Nanobody design against a DUF3168 domain-containing protein

The target is a DUF3168 domain-containing protein. The site is a stretch of beta strands, together with nearby loops and the end of a helix, and it mixes exposed hydrophobic side chains with polar and charged ones.

Target sequence: MDPQQELFTELLLELKEKYQDTGIGVYDTFLPPDKTPYPFVYLADSTQDDQANKTTVFGAVSQVIHVWHNNPRQRGTLSKILLEIKDMCYKIGETKNFGWSLVRVNQRILSDTTTKEPLMHGVLELEFTFN

Starting nanobody: QVQLVESGGGLVQPGGSLRLSCAASGFTFSDAVMYWVRQAPGKGPEWLSHMNILGTPIKYTDSVKGRFTISRDNAKNTLYLQMNSLKPDDTAVYYCVAVHRDNPGKPYWGQGTQVTVSS

This is the structural model for those sequences.
Amino acid sequence: MDPQQELFTELLLELKEKYQDTGIGVYDTFLPPDKTPYPFVYLADSTQDDQANKTTVFGAVSQVIHVWHNNPRQRGTLSKILLEIKDMCYKIGETKNFGWSLVRVNQRILSDTTTKEPLMHGVLELEFTFN
Amino acid sequence: QVQLVESGGGLVQPGGSLRLSCAASGFTFSDAVMYWVRQAPGKGPEWLSHMNILGTPIKYTDSVKGRFTISRDNAKNTLYLQMNSLKPDDTAVYYCVAVHRDNPGKPYWGQGTQVTVSS
Repeated sequence: MDPQQELFTELLLELKEKYQDTGIGVYDTFLPPDKTPYPFVYLADSTQDDQANKTTVFGAVSQVIHVWHNNPRQRGTLSKILLEIKDMCYKIGETKNFGWSLVRVNQRILSDTTTKEPLMHGVLELEFTFN
Repeated sequence: QVQLVESGGGLVQPGGSLRLSCAASGFTFSDAVMYWVRQAPGKGPEWLSHMNILGTPIKYTDSVKGRFTISRDNAKNTLYLQMNSLKPDDTAVYYCVAVHRDNPGKPYWGQGTQVTVSS
């Protein structure tokens, strides 16, 4: 069983369900298509660290989620989406083969001024423990 | 050093109730996910429920759902398990487990407390 893939699949499904009918797209592994409407959510890199003993496996999965927006005057919208995603992640308790709990979150909001139009970029670095 | 000390176990008749306590020290209690786990003789560990880092119960295994309640008191650094409608199948050693936010995936185990449900 692959904890990393199980969590990734769960997050992707829950994010897509949450933002269904909102105009906010949810993307994984591949870059979103050209002209994708802002804001959108991108489920990015993850890493896994295991600790095992005779009877149990504990481990951690680090997952990164990005939120992009093209309107710097709507920082409140970006912040709201980040808060909603954090709340969703705190409620994840199980997948098919594993129990889960979010134990740490780091959040950053960045401005990208290297493009013709400025972009706002939210980053959630999520640390989950599994059992 | 981290310490988790369970108490409140004992012998109880079927249909009875017990409240288990887990006193925690050596870490910031409010910064940890806390679990209750039991192990019956000859069986693997059964993860009953856990309290997420925000203090919300996340999950009850089907065998205890509706009968057991997990709670925590951050002021007393104590995790609780209220066990009602006890059955002989609930006979096990009950453990408190903590995972602190600074060490994801690294569990600390208590020594366990015996619960025996028998006529």

The structures and binding effects here are all computed, not measured, and may be mistaken. Residues are numbered sequentially along each chain, without an antibody numbering scheme. Each round mutates the best design so far and is compared with it.

Round 1 makes I53->M in CDR2, where the isoleucine rests against the target's Y90 and V103. The variant ranks lower and is dropped. It has no reliable pose, so the cause is uncertain, but in this setting a flexible methionine may fill the space less well than a branched side chain.

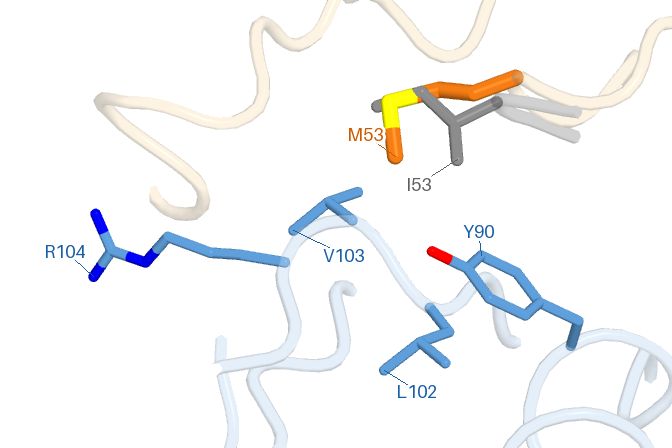
I53->M near target Y90, L102, V103 and R104, with the old side chain in gray, the new one in orange and target residues in blue. Only one of the repeated predictions is pictured each time, with dashes for its possible hydrogen bonds; the text counts only contacts that most of the models share.

Round 2 tries I53->T at the same contact with target Y90 and V103. This is predicted to bind much more weakly, and no dependable pose emerges. Threonine keeps the branching but is shorter and polar, probably a poor match for these hydrophobic neighbors.

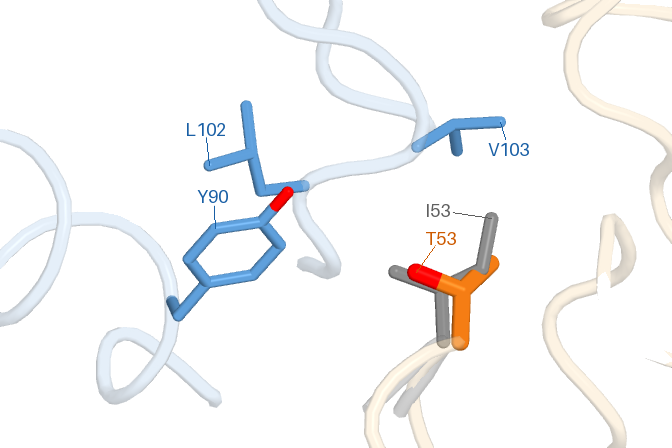
I53->T beside target Y90, L102 and V103.

Round 3 combines V33->I/D102->N. In CDR1, V33 lies against target S101 and V103, while D102 in CDR3 only grazes target R104. The pair ranks far worse, with no trustworthy pose. Crowding at 33 or the loss of a negative charge near the arginine could be responsible.

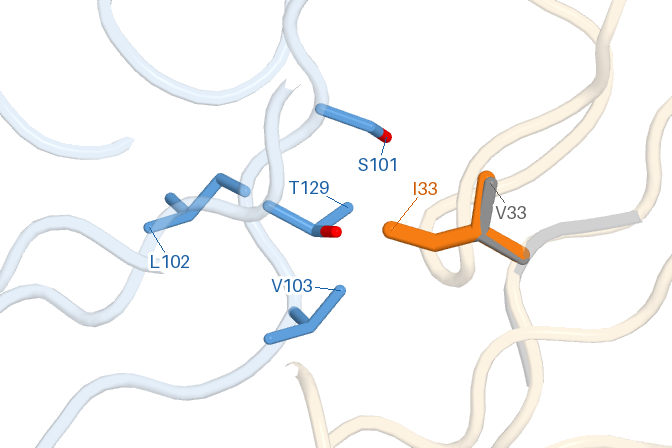
V33->I, overlaid on the earlier design's pose, with target S101, L102, V103 and T129.

Round 4 makes R101->L in CDR3. The arginine packs against target V103, and its backbone hydrogen-bonds to target R104. The mutation is expected to reduce affinity sharply, and the model cannot place the variant with confidence. A bulky hydrophobic side chain may suit this spot poorly, despite the neighboring valine.

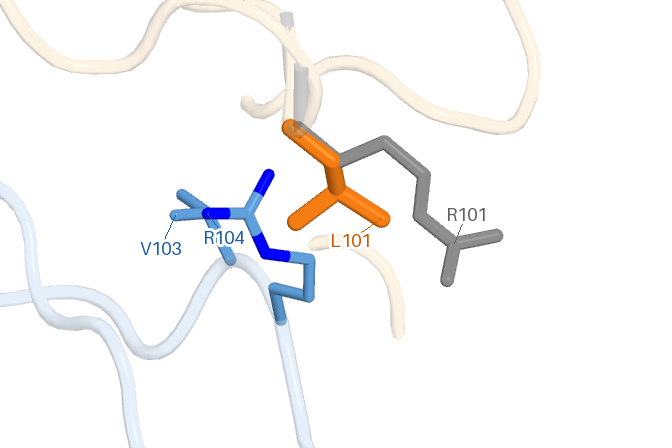
R101->L, overlaid on the earlier design's pose, with target V103 and R104.

Round 5 tests D102->Q, replacing the aspartate that brushes target R104. It ranks far lower and leaves the pose uncertain. So slight a contact does not explain the result, though the charge or the shape of CDR3 may matter.

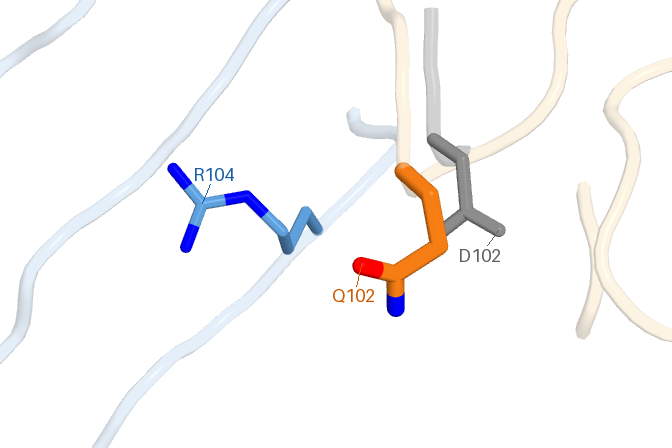
D102->Q next to target R104.

Round 6 pairs I58->L/G105->L. I58 in CDR2 sits on target K91 and G93, and G105 in CDR3 makes a backbone hydrogen bond to target T129. The variant is predicted to bind more tightly and becomes the best design so far. L58 keeps its contacts and also reaches target S101, while L105 now covers target D49, G59 and A60. Binder H50 adds packing on target W100, although binder K59 loses its salt bridge to target E94 and binder V99 leaves target T129. The extra buried surface plausibly outweighs these losses, but neither leucine can be credited alone.

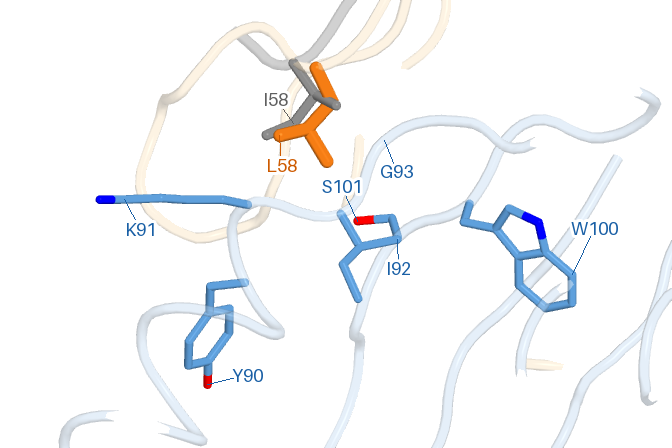
I58->L among target Y90, K91, I92, G93, W100 and S101.

Round 7 makes K59->T/R101->A. Binder K59 in CDR2 leans on target E94, and R101 has its contacts with target V103 and R104. The pair ranks worse and is set aside. T59 still touches E94, A101 keeps the backbone bond and packs on both V103 and R104, and binder Y35 gains a hydrogen bond to target T129. These contacts do not account for the decline. Removing positive charge near E94 is one possible cause.

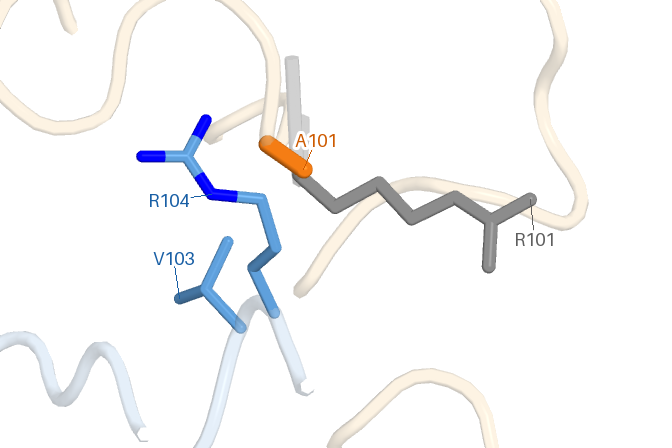
R101->A with target V103 and R104.

Round 8 introduces V33->I/L58->N/K59->V/K106->R. V33 touches target S101, L58 lies over target K91, G93 and S101, binder K59 meets target E94, and K106 in CDR3 skims target Q51. The set is predicted to be strongly deleterious, with no credible pose. Losing both the leucine's packing and the lysine's charge may weaken the hold of CDR2, though the other mutations could contribute.

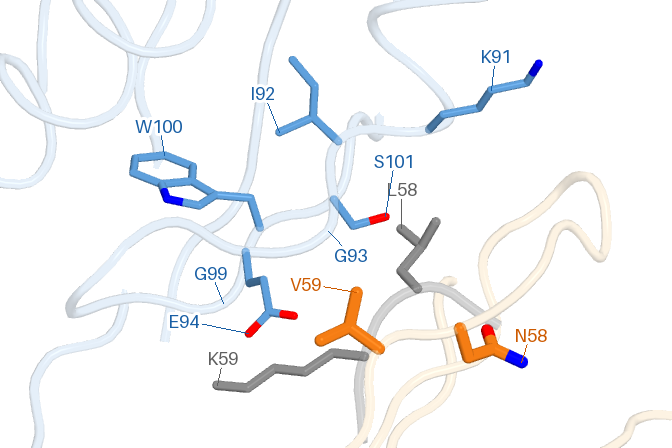
L58->N and K59->V, overlaid on the earlier design's pose, with target K91, I92, G93, E94, G99, W100 and S101.

Round 9 tries Y35->D/L105->K. Y35 in CDR1 lightly contacts target F58, T129 and N131, and L105 covers target D49, G59 and A60. The variant ranks much lower and cannot be placed reliably. Both mutations put charge where uncharged side chains meet the target, and the cost of stripping water from those charges is a likely problem.

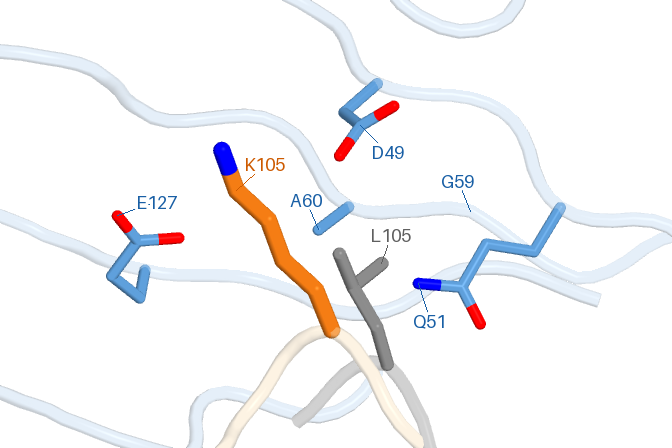
L105->K near target D49, Q51, G59, A60 and E127.

Round 10 makes L105->V alone, again at the patch formed by target D49, G59 and A60. It is expected to enhance affinity and is carried forward. V105 packs on target D49, Q51 and G59. Binder V99 regains target T129, and binder D102 forms a salt bridge with target R104. The more compact side chain seems to let CDR3 settle better against the strands.

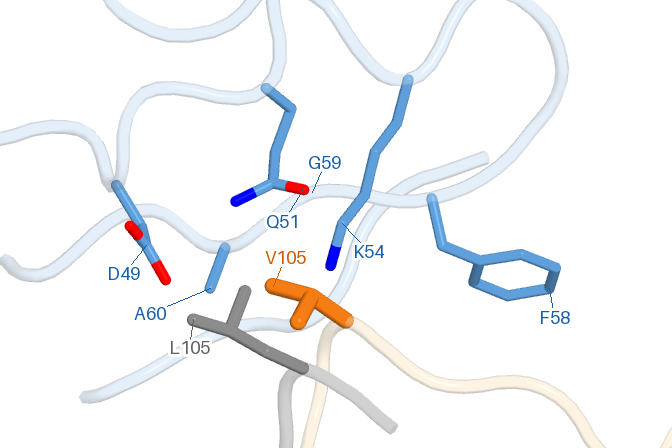
L105->V with target D49, Q51, K54, F58, G59 and A60.

Round 11 combines L58->H/P107->F. L58 spans target K91, G93 and S101, and P107 in CDR3 rests on target F58. The pair is predicted to bind far more weakly. H58 retains only G93. F107 reaches target F58, G59 and T129, but binder Y35 and V99 both lose F58, and the D102 salt bridge disappears. New contacts from Y35 to target T129 and N131 and from V33 to target V103 do not compensate. The large ring may displace its neighbors from F58 while the histidine covers less surface.

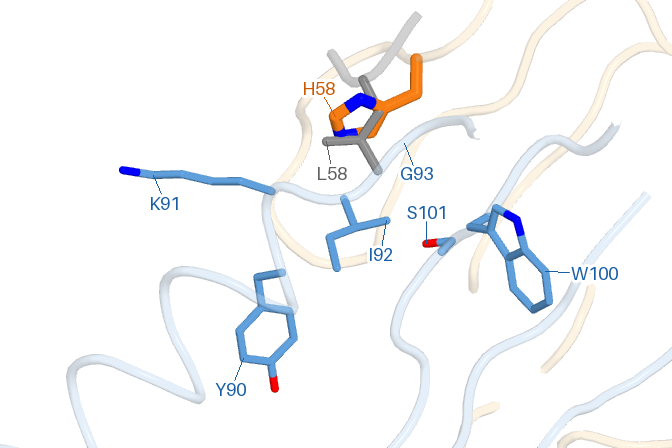
L58->H among target Y90, K91, I92, G93, W100 and S101.

Round 12 tests L58->P/P104->L. L58 has the same contacts as before, while P104 in CDR3 packs on target A60 and E127 and hydrogen-bonds through its backbone to target T129. The result ranks far worse and lacks a convincing pose. Proline could distort the backbone at 58, and leucine may be too large for the close approach at 104.

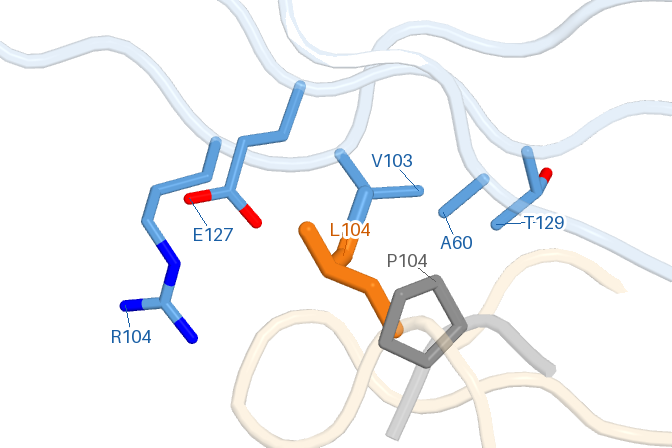
P104->L with target A60, V103, R104, E127 and T129.

Round 13 makes V33->A/N52->T/L58->T/R101->F. V33 touches target S101, N52 in CDR2 hydrogen-bonds to the backbone of target Y90, and L58 covers target K91, G93 and S101. R101 packs on target V103, bonds to its backbone and keeps its own backbone bond to target R104. Together the mutations are predicted to be highly deleterious, and the pose is unresolved. Shortening side chains at 33, 52 and 58 while adding a ring at 101 offers too many possible causes to single one out.

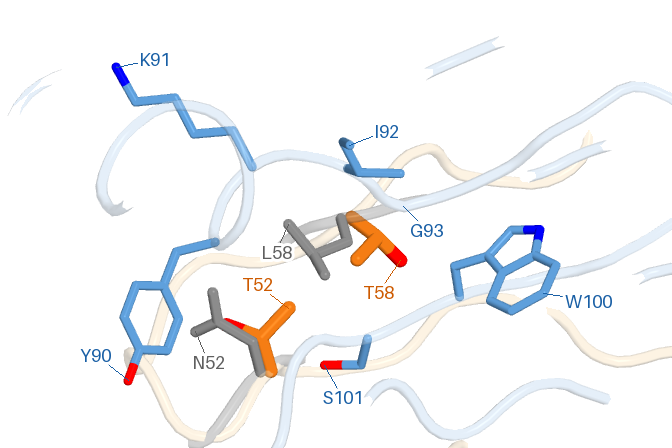
L58->T and N52->T, overlaid on the earlier design's pose, with target Y90, K91, I92, G93, W100 and S101.

Round 14 brings in V33->T/I53->M/T56->I/R101->S. V33 contacts target S101, I53 packs on target Y90 and V103, T56 in CDR2 has no lasting contact, and R101 engages target V103 and R104. The variant ranks higher and is the new best design so far. T33 hydrogen-bonds to target S101 and packs on it and V103, so a hydroxyl on a valine-sized side chain appears to suit this spot. M53 keeps only V103, and I56 grazes target Y90 and K91. Binder S101 preserves the packing on V103 and the backbone bond to R104, and V105 adds target A60. The share of each mutation is unknown. Since I53->M ranked lower on its own, it may be merely tolerated here or may depend on the other changes.

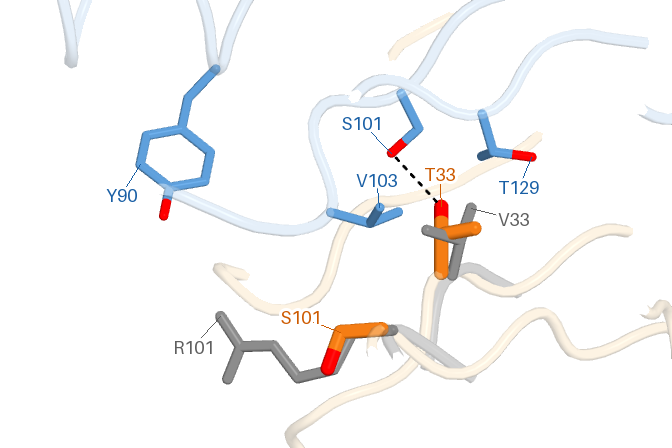
R101->S and V33->T with target Y90, S101, V103 and T129.

Round 15 tries H50->F/S101->Y. H50 in CDR2 hydrogen-bonds to the backbone of target G93 and W100 and packs on target G99. Binder S101 contacts target V103 and R104. The pair is expected to reduce affinity greatly, and no firm pose results. Phenylalanine cannot make the histidine's hydrogen bonds, and tyrosine adds the kind of bulk at 101 that also featured in rounds 4 and 13.

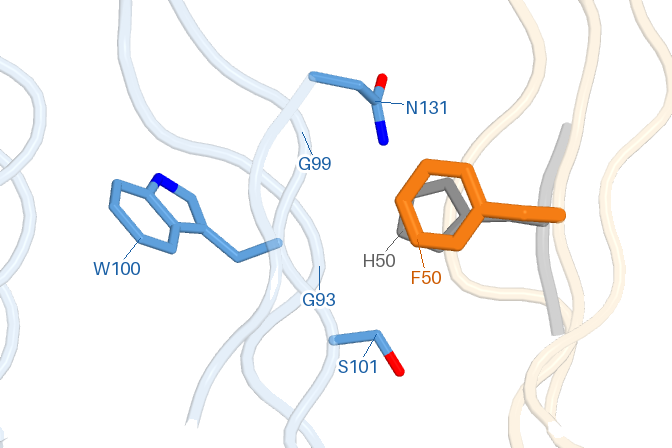
H50->F among target G93, G99, W100, S101 and N131.

Round 16 makes V99->I/P104->A in CDR3. V99 lies on target F58 and T129, and P104 touches target A60 and E127, with a backbone bond to T129. This is predicted to be beneficial, and both mutations are kept. I99 holds the same partners, while A104 gives up A60 but retains E127 and the backbone bond. Framework W47 gains target V57 and binder V97 gains target F58, whereas binder S101 stops packing on target V103 and V105 leaves target D49. Fuller hydrophobic packing around F58 is a plausible explanation, though the two mutations are not tested apart.

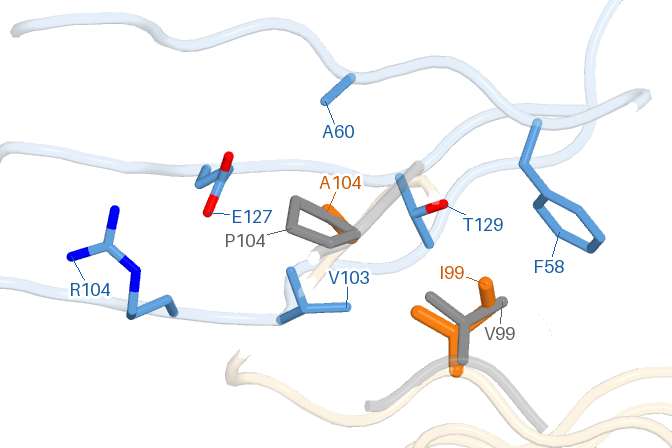
P104->A and V99->I with target F58, A60, V103, R104, E127 and T129.

Round 17 combines T33->V/L58->Q/A104->G/V105->K. T33 bonds to target S101, L58 covers target K91, G93 and S101, A104 meets target E127 and T129, and V105 sits on target Q51, G59 and A60. The variant ranks much worse and is discarded. Q58 hydrogen-bonds to target S101 and the backbone of Y90 and I92, and K105 forms a salt bridge with target E127. However, V33 has no hydrogen bond and G104 makes no stable contact. Binder Y35 also loses target F58, W47 loses target V57, and H50 loses its bond to target G93. The new polar contacts apparently fail to repay the lost packing and anchoring.

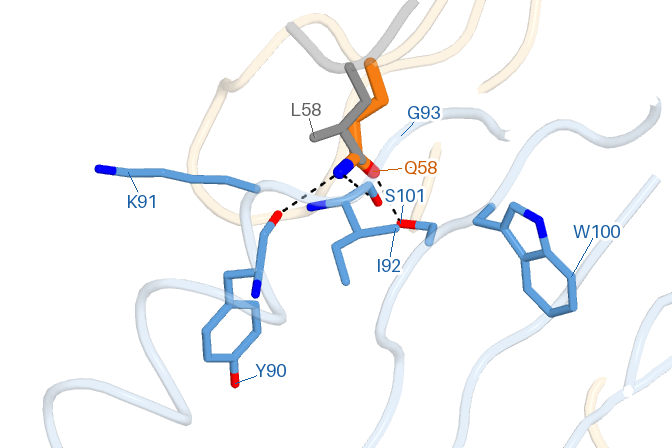
L58->Q among target Y90, K91, I92, G93, W100 and S101.

The best design overall comes from round 16 and carries V33->T/I53->M/T56->I/I58->L/V99->I/R101->S/P104->A/G105->V. It ranks far higher than the start, and its interface is predicted with confidence.

Final nanobody: QVQLVESGGGLVQPGGSLRLSCAASGFTFSDATMYWVRQAPGKGPEWLSHMNMLGIPLKYTDSVKGRFTISRDNAKNTLYLQMNSLKPDDTAVYYCVAIHSDNAVKPYWGQGTQVTVSS

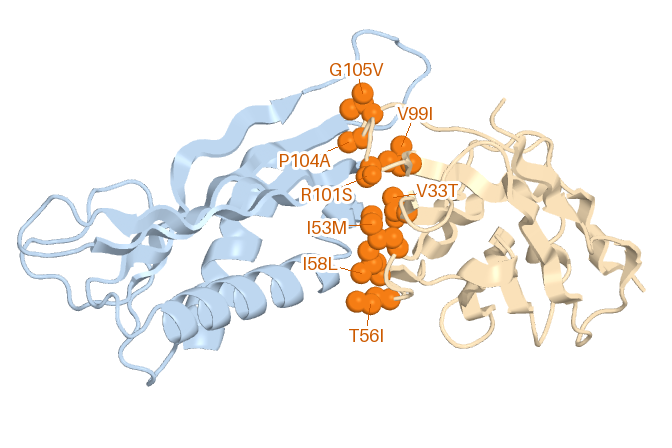
The final complex, with the target in pale blue, the binder in pale orange and the side chains that differ from the start as orange spheres.

Against this target, the predictions favor a hydrophobic cluster around target F58, supplied by binder Y35, W47, V97, I99 and P107. Nearby, they favor a compact valine at binder 105 over target Q51, G59 and A60, and an alanine at 104 whose backbone bonds to target T129. At the other end of the site, they favor leucine at binder 58 across target K91, G93 and S101, with nonpolar side chains at 53 and 54 for target V103 and Y90. The preferred designs keep H50 and N52 bonded to the target's backbone, K59 beside target E94 and aspartate at 102, and the best of them pair T33 with target S101 and have a small serine at binder 101.

The predictions disfavor threonine at binder 53, leucine at 101 and glutamine at 102, each tested alone. With less certainty, because they come in combinations, they also disfavor rings at 101 or 107, polar residues or proline at 58, charge at 35 or 105, leucine or glycine at 104, and loss of the hydrogen bonds at 50 or 52.